Mutating a nanobody against a single-stranded DNA-binding protein

The target is a single-stranded DNA-binding protein from the Cyanobacteriota/Melainabacteria group.

Target sequence: MSSNNQIVLIGRIGNEVNETLRYVNGTAVSEVSLAVNRPGRNRDGERITDWVRCEFWDRQAEVLSQYAQKGGLISVAGALRIDSWEKDGQRRQKVFVRAHHFEFLGARQRHEEAAPAEAAA

Starting nanobody, numbered sequentially along the chain: QVQLQESGGGSVQPGGSLTLSCAASGYTFSKYIMGWFRQAPGKENEGVAAISRYGLVTTYADSVKGRFTISRDNAKDTVYLRMNSLKPEDTAIYYCASTRNSLDLGLNYDYWGQGTQVTVSS

All structures and binding outcomes here are computed, not measured.

The predicted affinity of the V57Y variant, set against the starting baseline, comes out far behind. V57, in the binder's CDR2, rests against target L21, E62 and Q66. With the larger tyrosine the complex has no dependable placement, so the contacts cannot explain the drop.

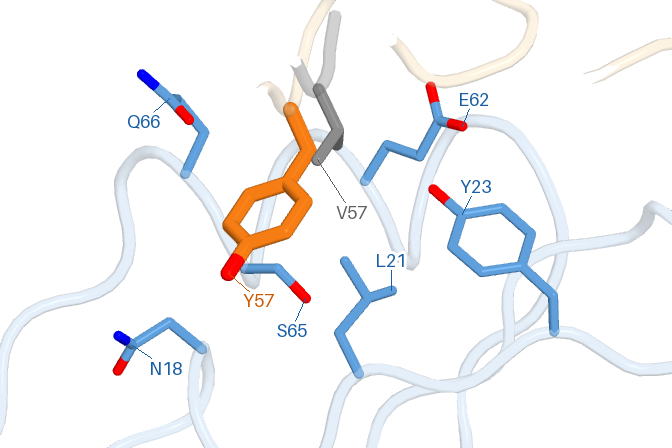
V57Y near target L21, E62 and Q66, with the old side chain gray, the new one orange and target residues blue. Here and below, any dashes link polar atoms that lie close in one sampled model; only those that persist from model to model count as bonds in the text.

With S52E+L56F+V57R+S102T, the modelled association seems to deteriorate sharply, and no reliable complex emerges. Binder S52 donates a hydrogen bond to target E62, and L56 lies against the helix bearing R59, E62 and V63. Glutamate at 52 could repel E62, though any of the four mutations might contribute.

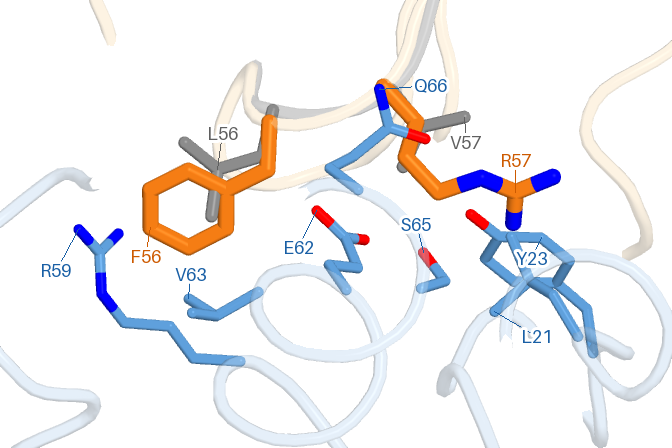
V57R and L56F laid onto the earlier pose, near target L21, R59, E62 and Q66.

If the binder undergoes S52G+L56I, the complex is predicted to form about as readily. Glycine gives up the hydrogen bond to target E62, while I56 keeps leucine's contacts and adds Q66. Binder R53 loses a hydrogen bond to target T27 but gains one from its backbone to E62. Gains and losses may cancel, and the baseline stays.

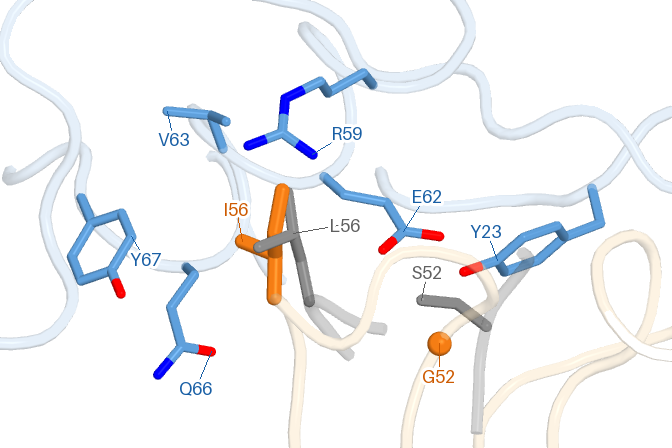
L56I and S52G near target R59, E62, V63 and Q66.

The computed affinity of Y54W+L103R falls behind the baseline. W54 preserves tyrosine's hydrogen bond to target D58 and its packing against D58, R59 and E62. In CDR3, L103 sits against target Y23, whereas R103 only grazes Y23 and L21. Losing that hydrophobic contact is a plausible cost, but neither mutation is tested alone.

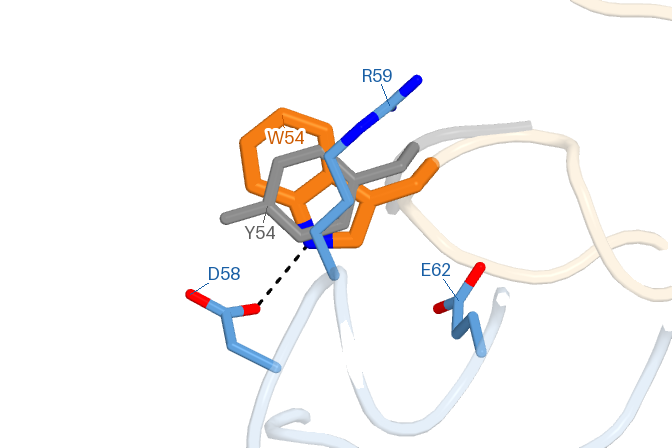
Y54W near target D58, R59 and E62.

With V57H+S102W, the predicted association weakens greatly. A polar ring replaces valine beside target L21, and a bulky indole replaces a CDR3 serine that only brushes target Y23. The variant finds no settled position, leaving the cause open.

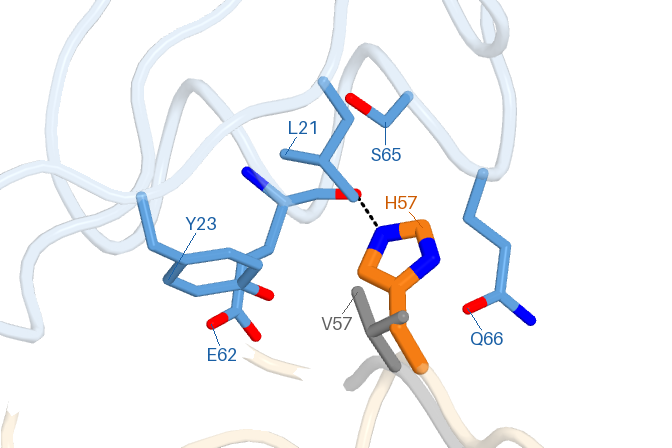
V57H near target L21, E62 and Q66.

If the binder undergoes Y54N+V57S, the complex is expected to form far less readily, and its geometry becomes uncertain. Both new side chains are polar and offer less nonpolar surface, which probably thins the packing against target R59, E62 and L21.

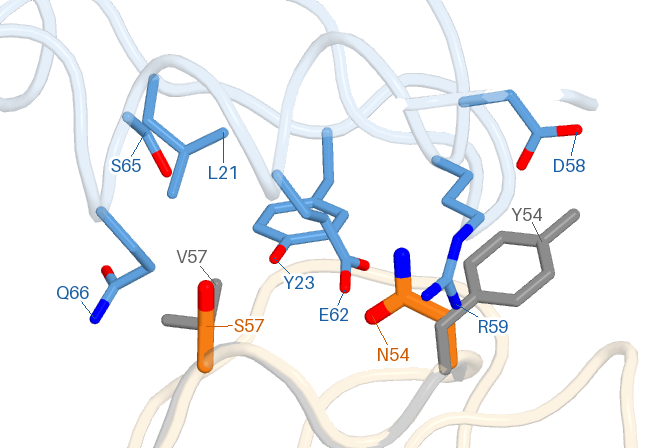
Y54N and V57S laid onto the earlier pose, near target L21, D58, R59 and E62.

The predicted affinity of L56V comes out even with the baseline. The shorter valine keeps target E62 and V63, loses R59 and picks up Q66. This looks like a fair exchange along the helix, and the mutation is not kept.

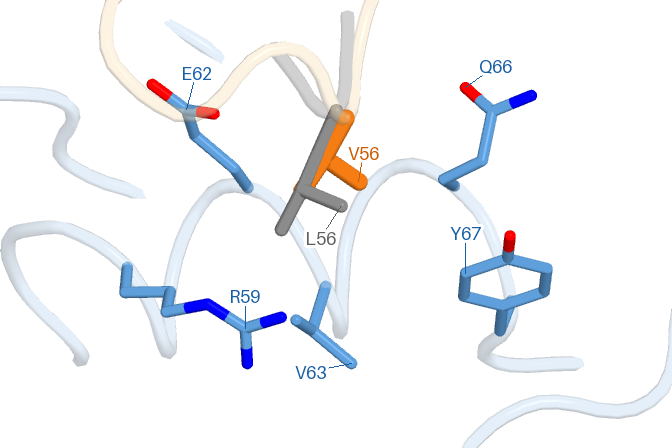
L56V near target R59, E62, V63 and Q66.

With L56I alone, the modelled association seems to improve. Isoleucine branches near the backbone like valine but is longer, and it reaches target Q66 without giving up R59, E62 or V63. The backbones of binder R53 and Y54 now hydrogen-bond to E62, although R53 loses its bond to target T27. A better-seated CDR2 is the likely gain, and L56I enters the baseline.

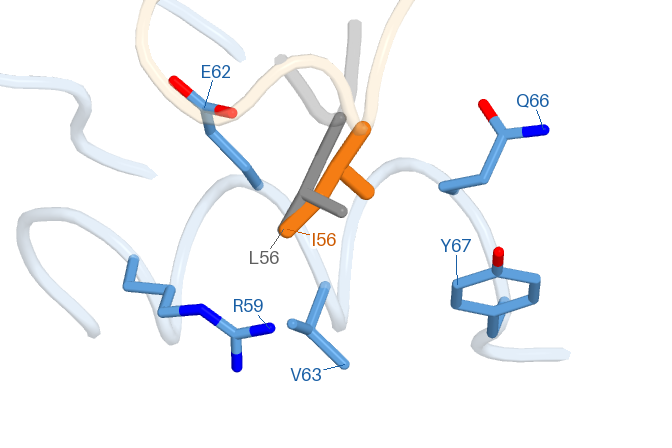
L56I near target R59, E62, V63 and Q66.

If this baseline undergoes S52N+V57G, the complex is predicted to form much less readily, with no trustworthy arrangement. Binder S52 and V57 both touch target E62. Asparagine may crowd the glutamate, while glycine removes a packing side chain and could loosen the loop.

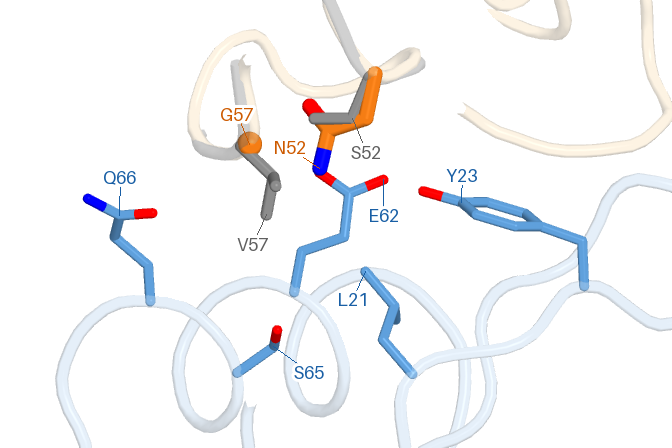
V57G and S52N laid onto the earlier pose, near target L21, Y23 and E62.

The computed affinity of S52Y+R53L trails the baseline by a wide margin, and the binder's placement is unresolved. R53 forms a salt bridge with target D58 and a hydrogen bond to the backbone of target G26. Leucine's side chain can supply neither, and tyrosine may be too large for serine's place beside E62.

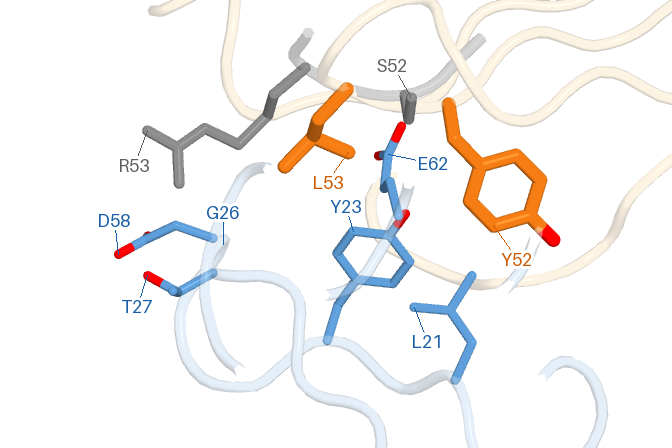
S52Y and R53L near target G26, D58 and E62.

With I33V+S52T+R53Y+G55K, the predicted association deteriorates heavily, leaving no credible complex. Valine shortens the CDR1 side chain touching target Y23, threonine adds a branch beside target E62, and lysine replaces a glycine that skims E62. R53Y again removes the charge paired with target D58, making it a suspect, though not an isolated one.

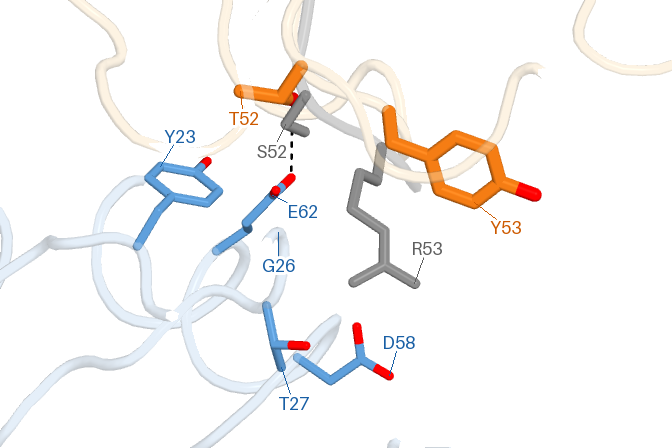
S52T and R53Y near target G26, D58 and E62.

If the binder undergoes Y54N+V57L, the complex is expected to form far less readily, and no clear binding mode appears. Leucine keeps 57 hydrophobic, but asparagine removes the ring lying over target D58, R59 and E62. Both variants carrying Y54N fare badly, which suggests that the ring matters, although each also changes 57.

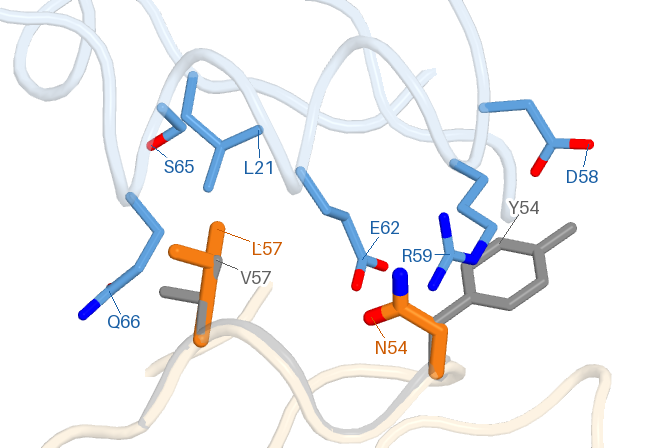
Y54N and V57L laid onto the earlier pose, near target D58, R59 and E62.

The predicted affinity of V57Y+S102I comes out ahead of the baseline. Where V57 now packs only against target E62, tyrosine spreads across N18, L21, S65 and Q66. The backbone of binder T58 gains a hydrogen bond to Q66 as I56 loses touch with that residue, and I102, like serine, only skims target Y23. The broader contact plausibly helps, yet V57Y alone does very poorly in the starting design, so any benefit seems to depend on I56, I102 or both. Both mutations join the baseline.

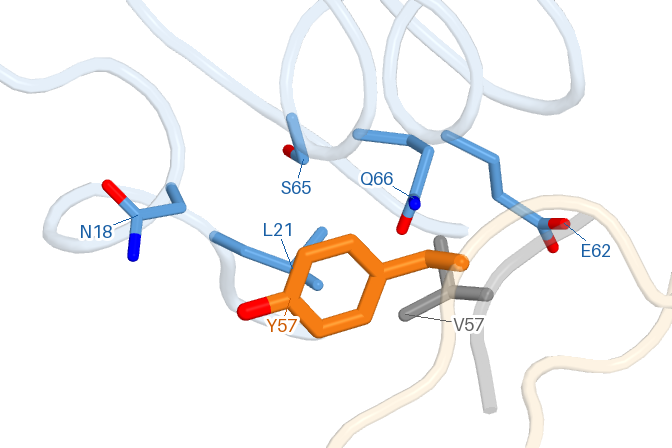
V57Y near target N18, L21, S65 and Q66.

With S52D+N101D, the modelled association seems to deteriorate severely, and the complex is poorly defined. Binder N101 has only marginal contact with target Y23. Aspartate at 52 replaces a hydrogen-bond donor with a negative charge beside target E62, so repulsion or crowding is a reasonable guess.

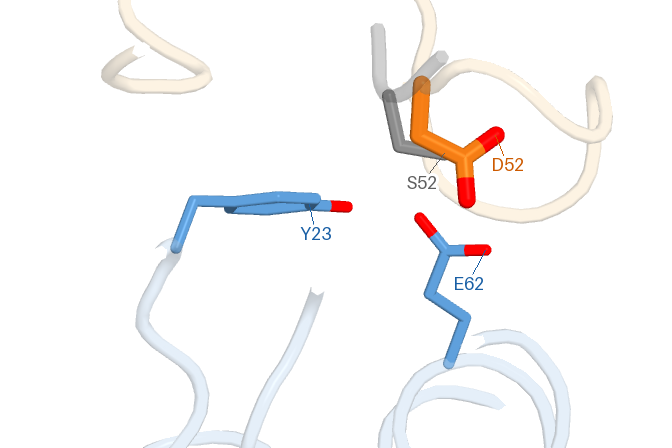
S52D near target Y23 and E62.

If the binder undergoes I33P+S52G+Y54F+Y109A, the complex is predicted to form more readily. P33 still meets target Y23, and F54 keeps its packing without the hydrogen bond to target D58. G52 gives up its bond to target E62, but the backbones of binder I56 and Y57 gain bonds to that glutamate. Binder R53 now leans on Y23, while R100 loses its bond to the backbone of target N25. Position 109 makes no lasting contact before or after. CDR2 may close more snugly around E62, but no single mutation can be credited, and all four are carried forward.

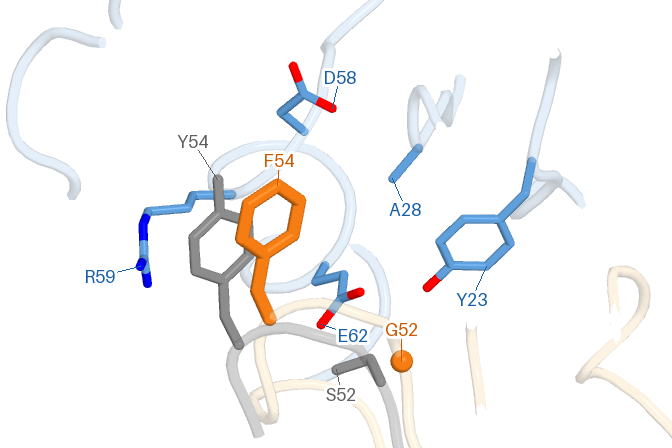
Y54F and S52G near target Y23, D58, R59 and E62.

The computed affinity of G52I+I56L+Y57K+R100N lands far behind the baseline, without a dependable structure. Isoleucine adds bulk beside target E62, leucine undoes the earlier gain at 56, and lysine removes the ring covering target N18, L21, S65 and Q66. Binder R100 only brushes target Y23, so the CDR2 mutations are the likelier causes.

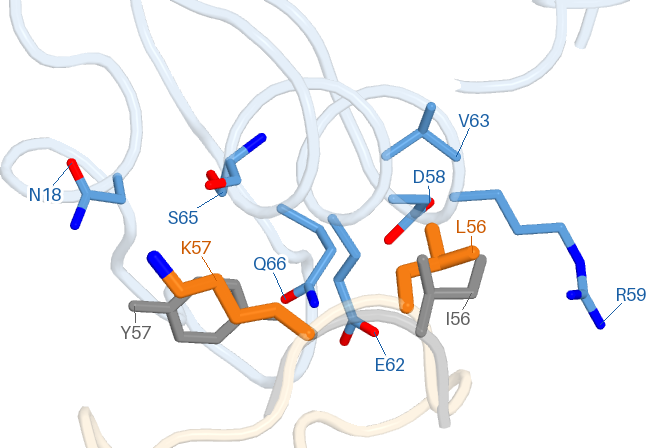
Y57K and I56L laid onto the earlier pose, near target N18, E62, V63 and Q66.

With P33L+Y57F+I102L+G106T, the predicted association seems to weaken. L33 still touches target Y23, F57 retains tyrosine's contacts, and 106 stays out of steady contact. The visible loss is at 102, where the baseline's isoleucine has come to rest against target L21 and leucine does not. That may contribute, but it is not isolated, and the baseline stands.

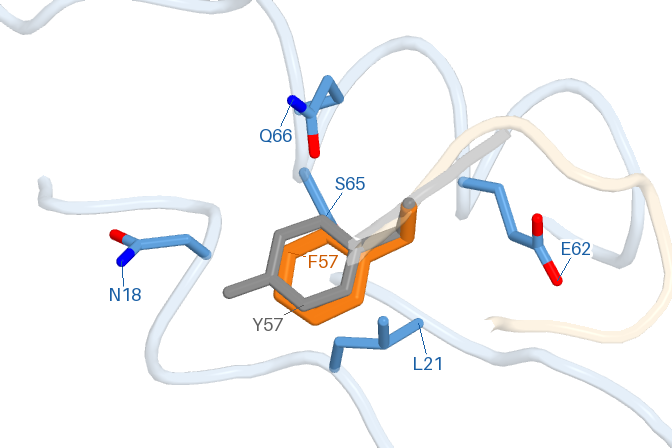
Y57F near target N18, L21, E62, S65 and Q66.

The best design overall carries I33P+S52G+Y54F+L56I+V57Y+S102I+Y109A. It is predicted to bind far better than the start, with a confidently modelled interface.

Final sequence: QVQLQESGGGSVQPGGSLTLSCAASGYTFSKYPMGWFRQAPGKENEGVAAIGRFGIYTTYADSVKGRFTISRDNAKDTVYLRMNSLKPEDTAIYYCASTRNILDLGLNADYWGQGTQVTVSS

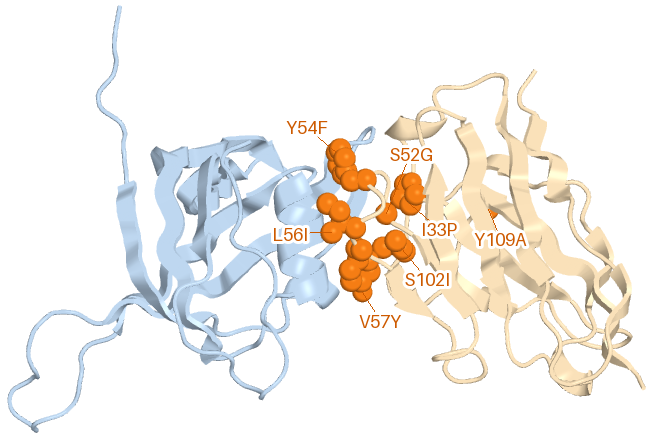
The whole final complex, with the target pale blue, the binder pale orange and side chains that differ from the start as orange spheres.

The predictions favor a binder whose CDR2 wraps around target E62, offering it backbone hydrogen bonds from 53, 54, 56 and 57. They favor arginine at 53 to pair with target D58, an aromatic ring at 54 over D58, R59 and E62, and isoleucine at 56 against R59, E62 and V63. Alongside I56 and I102, tyrosine at 57 covers target N18, L21, S65 and Q66, with the backbone of binder T58 bonding to Q66. At the edges, nonpolar side chains suit target Y23 and L21, here binder P33 and I102.

Position 52 is best kept small, as glycine or serine, since every variant with something larger there, acidic or not, is predicted to bind far worse. The predictions also disfavor losing R53, the ring at 54 or the leucine at 103, and placing a small or basic residue at 57. These cautions come from combined mutations, so they are less certain than the isolated gain from L56I.